# Recognition of an SduA Domain by a Small Helix-and-Strand Binder

Target, the Shedu anti-phage system protein SduA domain-containing protein from *Pseudomonas aeruginosa*: NAFSLPSPARKTDSTKFDLVLKVWGMSFGQHRPFVRLMSPHLAAIFSEVPIGKYRADLVLQYHQSDKRVVLVELEPHGKQIFTKKNRLRHQVTHALQQVEDWIQEIHRGVPNIPCWLQGSYTAEGMIVIGRSKDLTEEQRETLALKNAKSSIKILTYDDLLERLSRLIKTLDKE

Starting binder, a 66-residue minibinder: MTLEDFLSDPSISAVVARPDMSVGDILDRAFELLETEGAPAVLILFPTKDADGNDEVVVLQLRRRR

A model of the two together, with the target as the first chain:
């Protein structure tokens, strides 16, 4: 089953669900990873990657000369990032802790880490949650400040798609 | 599975990311398909050109986890 969801749960069921990003760069009739269309420095995108006792939703691997990976947690697009008092919601702080735990597992060199992920790669994080239309201007400014000071970025699905769209537009100009 | 196989399968939902669409419009439609219409996955299709100028499509798949 290519989608891993043979029967969707009821929409009104509060059972957790998230979107798994799978990215394919394709010329028709060729099998080519999207990675080369996103950035000349990005080597690969992996999904559902084991990291010790954890599992990352996505891992973005950069070319060896950059020695960089970005560990991605995908959260529901309908969840709010901030409380009414403009503090990060518990779901977000929990996701930050998850990504920190993944980074520690890689750093410790625990078993059950893919060979391409082991080594001296610099690990960063990304949490994708919510929609930009649900953020106030104050919340956007707060998020930008937090992101500037952290190796784990908090992005909306709109932010993620905007990055992809800009990359594709840049490639078309070449 | 080829893109043409995906497009001809009525159980597969797709949103073409046209240059005149905002990111918000694209995501509104994609999440509508996943949430309201119950699609197990949605393909977001970015038409582009390869290095030789031939038509190419970048595919981003959004699907339910579990």
């Amino acid at each position: 089953n290519a989608f891993s969801l043979p029967s969707p749960a009821r929409k009104t069921d509060s059972t957790k669900f998230d979107l798994v990003l799978k990215v394919w760069g394709m010329s028709f009739g060729q099998h080519r990873p999207f990675v080369r269309l996103m950035s000349p420095h990005l080597a690969a995108i992996f999904s559902e990657v084991p990291i010790g006792k954890y599992r990352a939703d996505l891992v973005l691997q950069y070319h060896q000369s950059d020695k960089r990976v970005v560990l991605v947690e995908l959260e529901p697009h309908g969840k709010q990032i901030f409380t009414k008092k403009n503090r990060l919601r518990h779901q977000v702080t929990h996701a930050l802790q998850q990504v920190e735990d993944w980074i520690q597992e890689i750093h410790r060199g625990v078993p059950n880490i893919p060979c391409w992920l082991q080594g001296s790669y610099t690990a960063e994080g990304m949490i994708v949650i919510g929609r930009s239309k649900d953020l106030t201007e104050e919340q956007r400014e707060t998020l930008a400040l937090k992101n500037a000071k952290s190796s784990i970025k908090i992005l909306t699905y709109d932010d993620l798609l905007e990055r992809l769209s800009r990359l594709i537009k840049t490639l078309d100009k070449e | 599975m080829t893109l043409e196989d995906f497009l001809s399968d009525p159980s597969i939902s797709a949103v073409v990311a046209r240059p005149d669409m905002s990111v918000g419009d694209i995501l509104d439609r994609a999440f509508e398909l996943l949430e309201t219409e119950g699609a197990p996955a949605v393909l977001i299709l970015f038409p582009t050109k390869d290095a030789d100028g031939n038509d190419e499509v970048v595919v981003l798949q959004l699907r339910r986890r579990r």

Shedu is a bacterial defense system against phages. Every structure and outcome below is computed, not measured, so whether any of these designs binds in reality is unknown.

## The site

The target offers three kinds of surface. A strand from Leu19 to Phe28 presents its backbone edge and several nonpolar side chains. A helix from Tyr157 to Leu171 adds a greasy face around Leu161, Leu164 and Ile168. Around these lie charged residues: Arg131 and Lys133 on one side, Asp18, Glu48 and Asp57 on another.

In the starting model, the binder's helix 2 (Val23 to Glu35) covers Leu161, Arg131 and His77. Its strand 3 pairs with the target strand, backbone to backbone, and strand 2 faces the target helix. At the C-terminal tail, binder Arg65 forms salt bridges with target Asp18 and Asp57.

## Strand 2, helix 2 and the C-terminal tail

The first round makes three replacements, A41N/F46E/R66E. The predicted effect is negative, and the starting design remains the parent. Binder Phe46, on strand 2, packs against target Leu161 and Ile168; Glu46 hydrogen-bonds to target Ser165 instead. Positions 41 and 66 have no steady contact in either version. A charged side chain probably suits this greasy patch less well than an aromatic one, though the three changes are not separated.

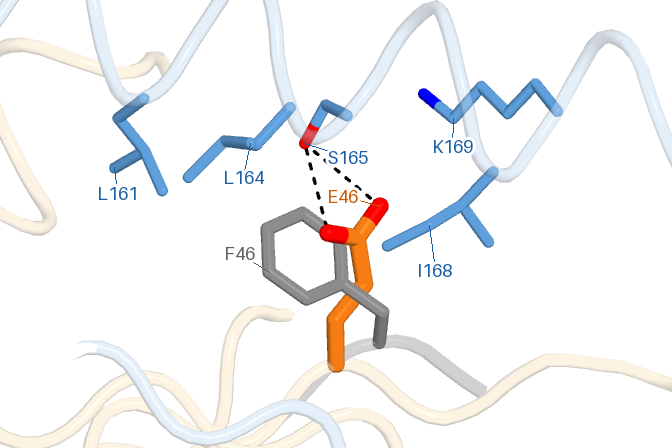
F46E beside target Leu161, Leu164, Ser165 and Ile168, with the old side chain in gray, the new one in orange and target residues in blue. Here and below, any dashes link polar atoms that lie close in one sampled model; some don't hold up in repeat predictions, and the text doesn't count them.

F31Y is a single replacement on helix 2. Computed binding goes down, and the parent is kept. Phe31 packs against target Leu19, His77, Arg131 and Tyr157, whereas Tyr31 keeps only His77. Binder Glu35 also loses its packing on His77. Both side chains are aromatic, so the added polar hydroxyl is the likelier problem.

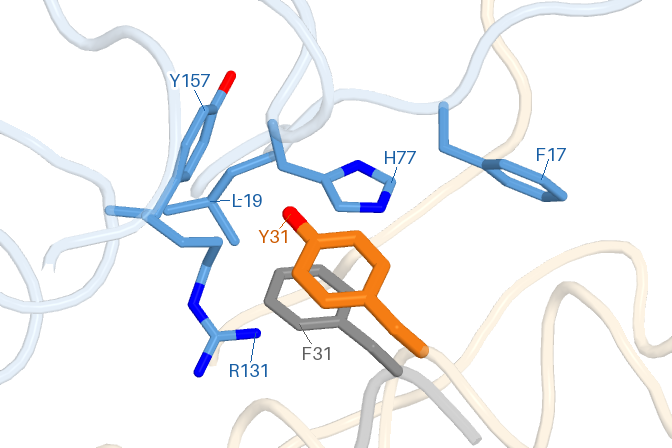
F31Y with target Leu19, His77, Arg131 and Tyr157.

The next round combines F6Y/V23G/R65Y. The modelled interaction gets weaker, and the parent stands. Val23 packs against target Asp158, Leu161 and Glu162, while Gly23 only grazes Leu161. Tyr65 still hydrogen-bonds to target Asp57, but both of Arg65's salt bridges are gone and its backbone pairing moves from Asp18 to Lys16. Tyr6 makes slight contact with target Trp24, and the whole binder shifts. Losing a positive charge beside two aspartates may contribute, but no single change can be blamed.

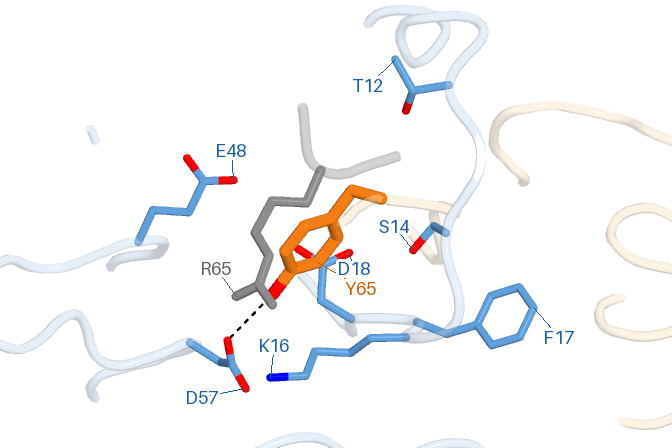
R65Y with target Lys16, Asp18, Glu48 and Asp57.

F31G/R63M/R65E follows, and it is predicted to destabilize the complex severely. The parent is retained. The model no longer places the binder reliably, so no new contacts can be read. In the parent, Phe31 fills its four-residue contact, Arg63 forms a salt bridge with target Glu48, and Arg65 pairs with Asp18 and Asp57. Glu65 would set negative charge near negative charge, a plausible part of a loss that all three changes share.

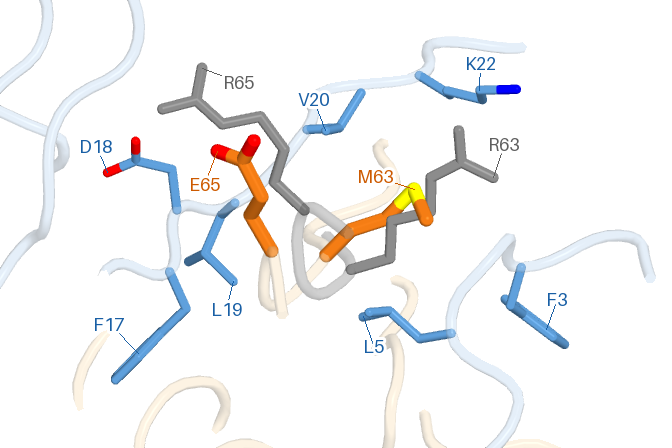
R63M and R65E laid onto the parent's pose, with target Asp18, Leu19, Val20 and Lys22.

## Loop 41, strand 2 and strand 3

A41H returns to the loop before strand 2, this time alone. Computed binding is essentially unchanged, and the parent is not replaced. Neither Ala41 nor His41 holds a steady contact with the target, although binder Val59 now packs on target Trp24. The flat result is what one might expect of a position outside the interface.

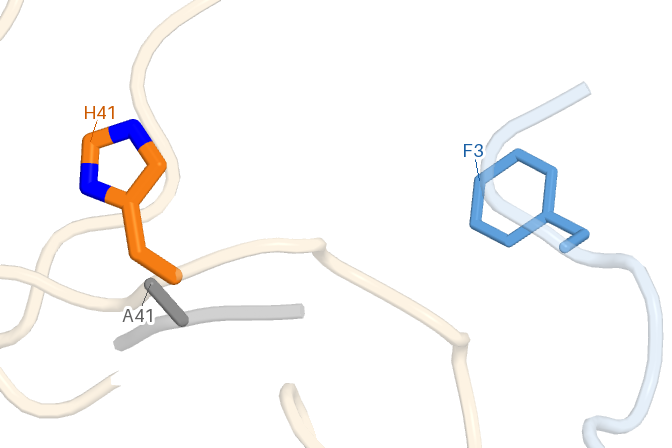
A41H with target Phe3.

T48V/V58A/R64V is also computed to be neutral, and the parent carries on. Thr48 hydrogen-bonds to target Asp172; Val48 gives that up and scarcely meets Ile168. Ala58 still packs on Ile168, as Val58 does. Arg64 only skims the target, while Val64 packs on Phe17. The binder shifts, and Val59 gains Trp24. Lost polar contact and added nonpolar contact may offset each other, but the group hides the individual effects.

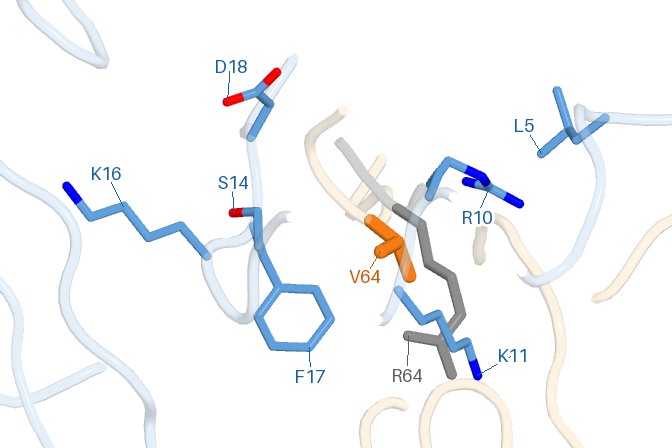
R64V with target Ser14, Lys16, Phe17 and Asp18.

With L3I/T48N/V58Y, the predicted effect is again close to nil, and the parent is unchanged. Ile3 packs on target Phe28, where Leu3 has no steady contact. Asn48 keeps the hydrogen bond to Asp172 and packs on it. Tyr58 retains Ile168, adds Gly25 and Leu171, and hydrogen-bonds to Arg36. Binder Met1 and Phe6 also reach Phe28, and Phe6 reaches Met26. The contacts do not explain why so much added surface brings no computed gain.

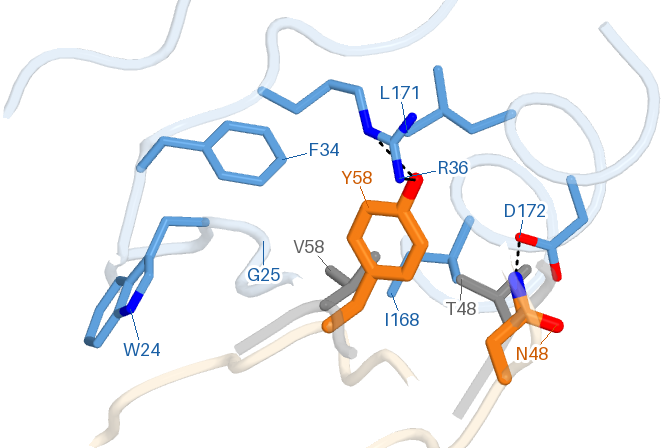
V58Y and T48N with target Gly25, Arg36, Ile168 and Asp172.

L27R/V57I/L60Q is computed to be highly unfavorable, so the parent stays in place. Once more the binder has no dependable position in the model. In the parent, Leu27 packs on target Arg131, Tyr157, Asp158 and Leu161, and Leu60 packs on Leu21, Val23 and Leu164; Val57 only brushes Met26. Polar Gln60 is a doubtful match for three nonpolar neighbors, but its share of the loss cannot be isolated.

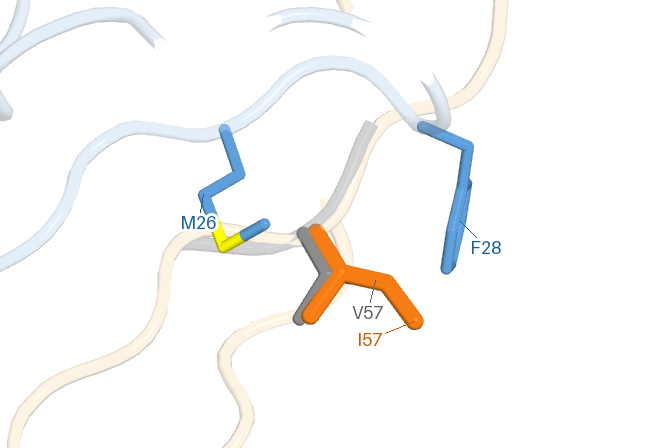
V57I laid onto the parent's pose, with target Met26 and Phe28.

## The N-terminal segment and its neighbors

S11T changes one loop residue near the binder's N-terminus. It is computed to be favorable, and the design carrying it becomes the new parent. Neither Ser11 nor Thr11 touches the target steadily. The one recorded gain is binder Phe6 packing on target Phe28, which may be an indirect benefit; the contacts do not show how residue 11 would cause it.

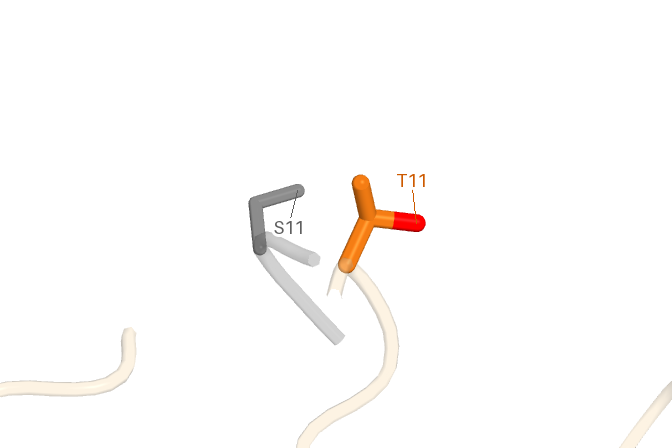
S11T, with no target residue close enough to be drawn.

On this parent, I12L/V58A/Q61I weakens the modelled interaction greatly, and none of the three is adopted. Residue 12 has no steady contact before or after. Val58 packs on target Phe34, Leu37 and Ile168; Ala58 packs on Val23 and Ile168. Ile61 keeps the backbone pairing with Val20 but loses Gln61's packing there, and Phe6 loses Phe28. V58A was part of an earlier neutral group, which directs some suspicion to the other changes. Even so, these modest contact losses do not account for the size of the drop.

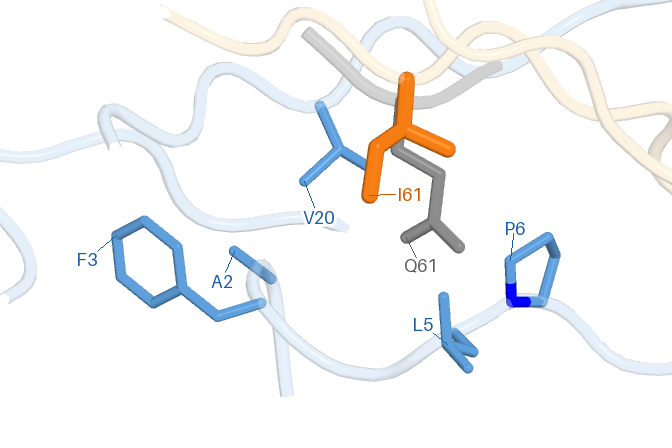
Q61I with target Phe3, Leu5 and Val20.

S13Y/G24E/T48L is predicted to stabilize the complex, and all three replacements pass into the new parent. Glu24 keeps the backbone hydrogen bond to target Arg131 and also packs on Lys133. Leu48 exchanges Thr48's hydrogen bond to Asp172 for packing on it. Tyr13, like Ser13, has no steady contact. Elsewhere, Phe6 packs on Met26, and Lys49 pairs with Lys173 through the backbone and packs on Glu174. Opposite charges at Glu24 and Lys133 offer a plausible source of the gain, but credit belongs to the group.

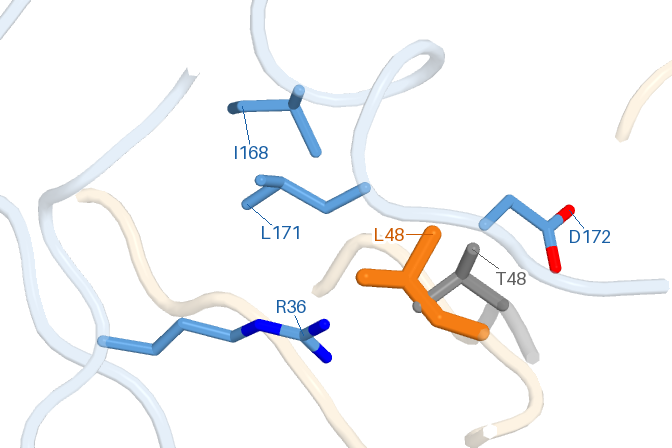
T48L with target Ile168, Leu171 and Asp172.

L3T is tested alone, and computed binding goes down; Leu3 stays in the parent. There, Leu3 packs on target Phe28, a contact Thr3 does not make. Phe6 also loses Met26, Asp55 loses its backbone pairing with Phe28, and Val57 loses its packing on Phe28. Threonine's smaller, more polar side chain is probably a poor partner for this aromatic residue.

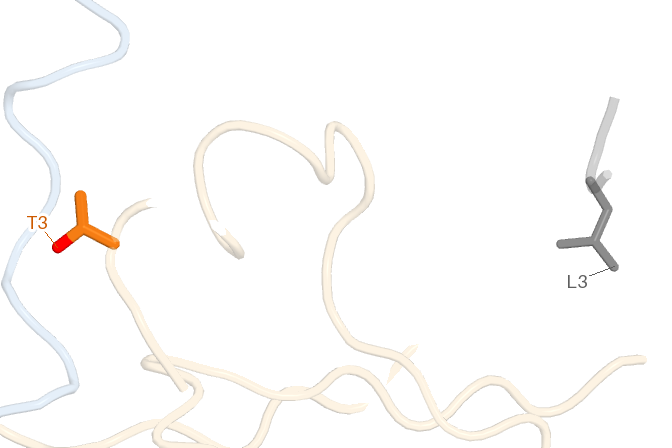
L3T, with the earlier binder laid onto the new pose and no target residue close enough to be drawn.

## Helix 2, strand 3 and the tail

V23I/E35Q/L48V has a negative predicted effect, and the parent persists. All three positions keep their listed contacts: Ile23 with Asp158, Leu161 and Glu162, Gln35 with His77, and Val48 with Asp172. The changes appear elsewhere. Val57 and Val59 lose backbone pairing with Met26 and Trp24, while Gln61 gains pairing with Val20 and Arg63 a salt bridge with Asp18. The replaced side chains' own contacts therefore do not explain the loss.

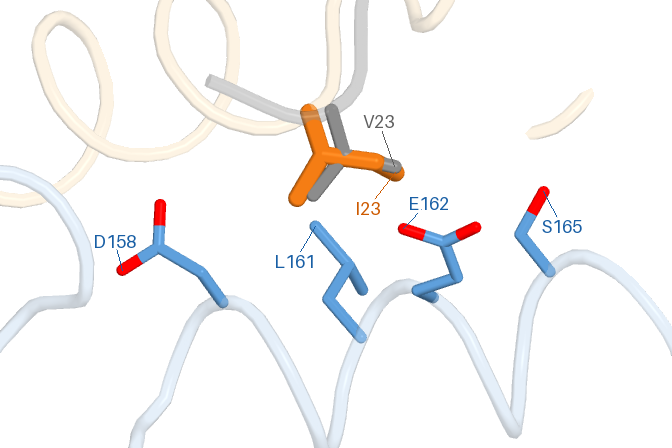
V23I with target Asp158, Leu161, Glu162 and Ser165.

I26V/L60W/R63Y produces a large predicted loss, and the parent is kept. Val26 still packs on target Leu161. Trp60 leaves Val23 and Ile168 to spread over Leu19, Leu21, Leu160, Leu161 and Leu164. Tyr63 still packs on Val20, but its backbone pairing moves from Val20 to Asp18. Binder Lys49 loses Lys173 and Glu174. Tryptophan may be too bulky for the space that leucine fills, despite its many contacts, though the other two changes share the result.

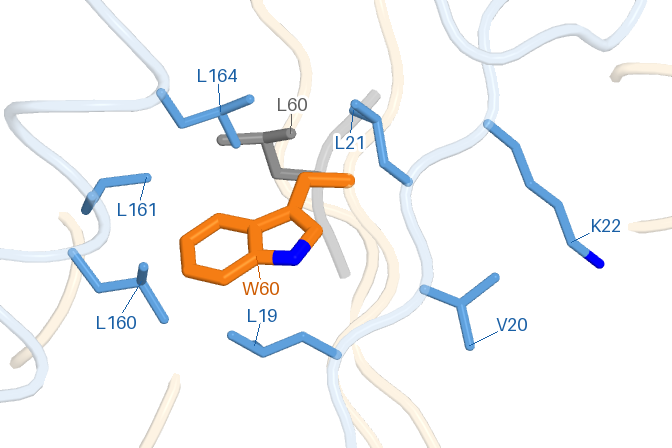
L60W with target Leu19, Leu21, Leu161 and Leu164.

F6L/V58P/L60A is likewise predicted to destabilize the complex strongly, leaving the parent as it was. Leu6 packs on target Trp24 instead of Met26 and Phe28. Pro58 still meets Ile168, but Ala60 only skims the surface where Leu60 packed on Val23 and Ile168. The binder shifts, costing Leu3 its contact with Phe28 and Lys49 its backbone hydrogen bond to Asp172. Alanine is probably too small at position 60, though it is not tested alone.

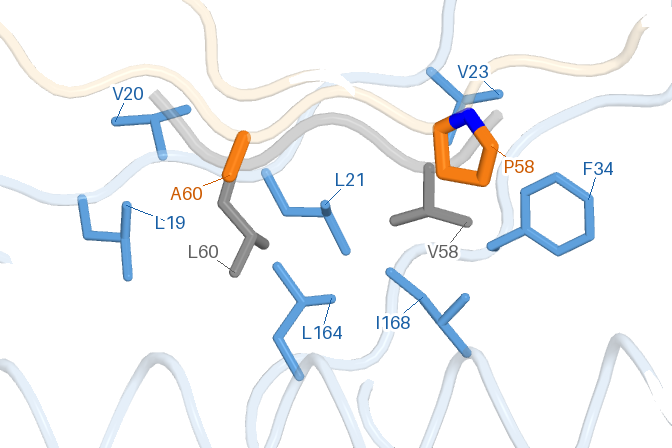
L60A and V58P with target Leu21, Val23, Leu164 and Ile168.

D50E/R64T/R65Q weakens the modelled interaction, so the parent continues. Gln65 still packs on target Asp18 and hydrogen-bonds to Asp57, but it loses both salt bridges and the backbone pairing with Asp18. Thr64 only grazes Phe17, on which Arg64 packs. Glu50 makes slight contact with Asp172, where Asp50 lightly touched Lys173. Neutral glutamine cannot supply arginine's charge, a likely contributor within the group.

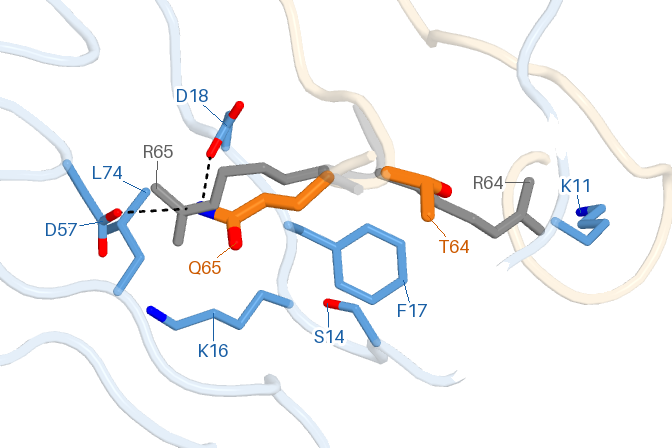
R65Q and R64T with target Phe17, Asp18 and Asp57.

## Helix 2 and the outer end of strand 3

M1P/I12L/V23A is computed to be favorable, and all three replacements are carried into a new parent. Ala23 keeps target Leu161 and Glu162 but gives up Asp158. Pro1 meets Phe28 as lightly as Met1 did, and residue 12 still has no steady contact. Leu62 gains Leu21, while Phe6 loses Met26 and Leu60 loses Ile168. This mixed exchange does not explain the gain, and no one replacement can claim it.

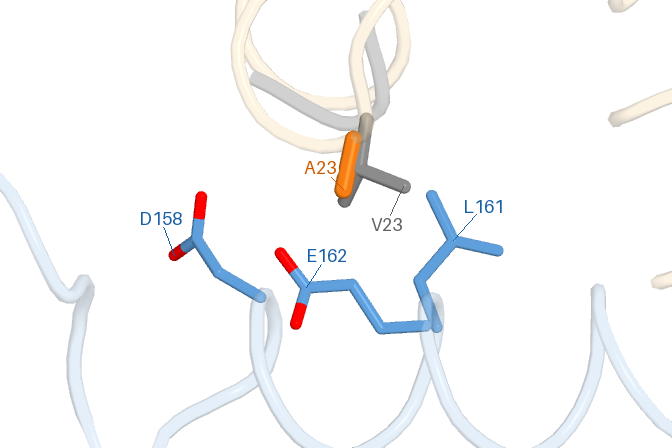
V23A with target Asp158, Leu161 and Glu162.

E56K, a single replacement on strand 3, sends computed binding sharply down; Glu56 is retained. In the parent, Glu56 packs on target Ser27, while Lys56 barely meets Met26. Phe31 loses Leu19, Ala51 loses Lys173 and Asn54 loses Gly29, even as Val59 and Gln61 gain backbone pairings with Lys22 and Val20. Reversing the charge evidently does not suit this position in the model, although the contacts do not reveal exactly why.

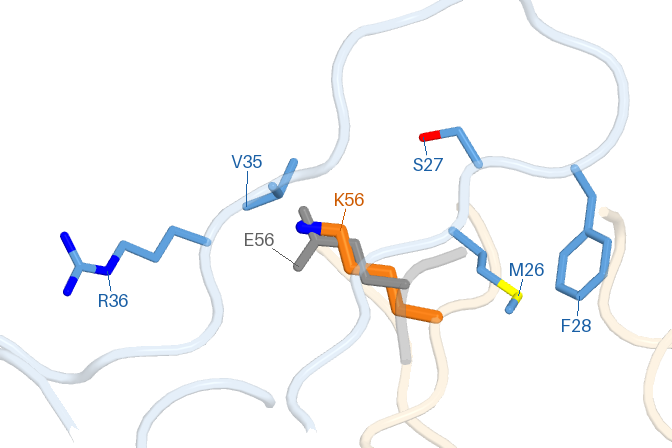
E56K with target Met26, Ser27 and Phe28.

## The complete interface

The best design overall is therefore the parent from the M1P/I12L/V23A round. It carries M1P/S11T/I12L/S13Y/V23A/G24E/T48L, and its predicted binding is much stronger than the starting design's.

Best binder: PTLEDFLSDPTLYAVVARPDMSAEDILDRAFELLETEGAPAVLILFPLKDADGNDEVVVLQLRRRR

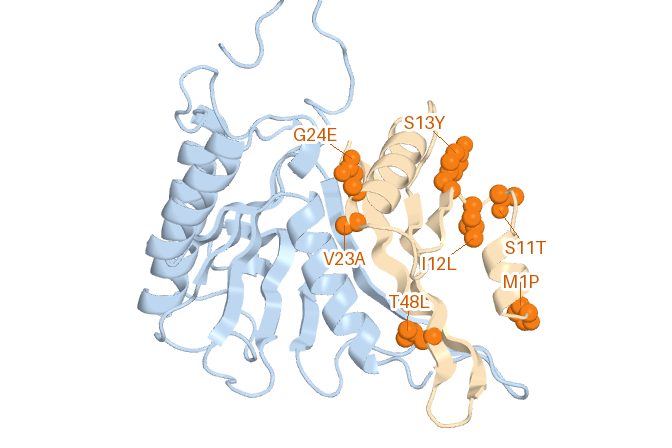
The whole complex, with the target in pale blue, the binder in pale orange and the side chains that differ from the start shown as orange spheres.

## What this target wants from a binder

The predictions favor a nonpolar helix 2 face against the target's Leu161 region, with Leu27 and Phe31 at its center. Phe31 is the clearest case: even tyrosine is unfavorable alone. Position 23 appears to suit a small side chain, since alanine sits in a favorable group while glycine and isoleucine sit in unfavorable ones. Glu24, near Lys133, is promising but unproven alone.

On the strands, Leu60 is best left as it is: glutamine, tryptophan and alanine all occur in strongly unfavorable groups. Phe46 likewise seems better nonpolar than acidic. Leu48 belongs to a favorable group, whereas valine and asparagine bring no demonstrated gain. Glu56 should not become lysine, a change that is strongly unfavorable alone. Near the N-terminus, Leu3 is preferred to threonine against target Phe28.

At the tail, Arg65 suits the acidic pair Asp18 and Asp57; tyrosine, glutamate and glutamine all appear in unfavorable groups. Arg63 also looks worth keeping, with the same caution about combined changes. Above all, the predictions advise against putting polar groups into the greasy patches, removing positive charge beside the aspartates, or judging a replacement by its number of contacts alone.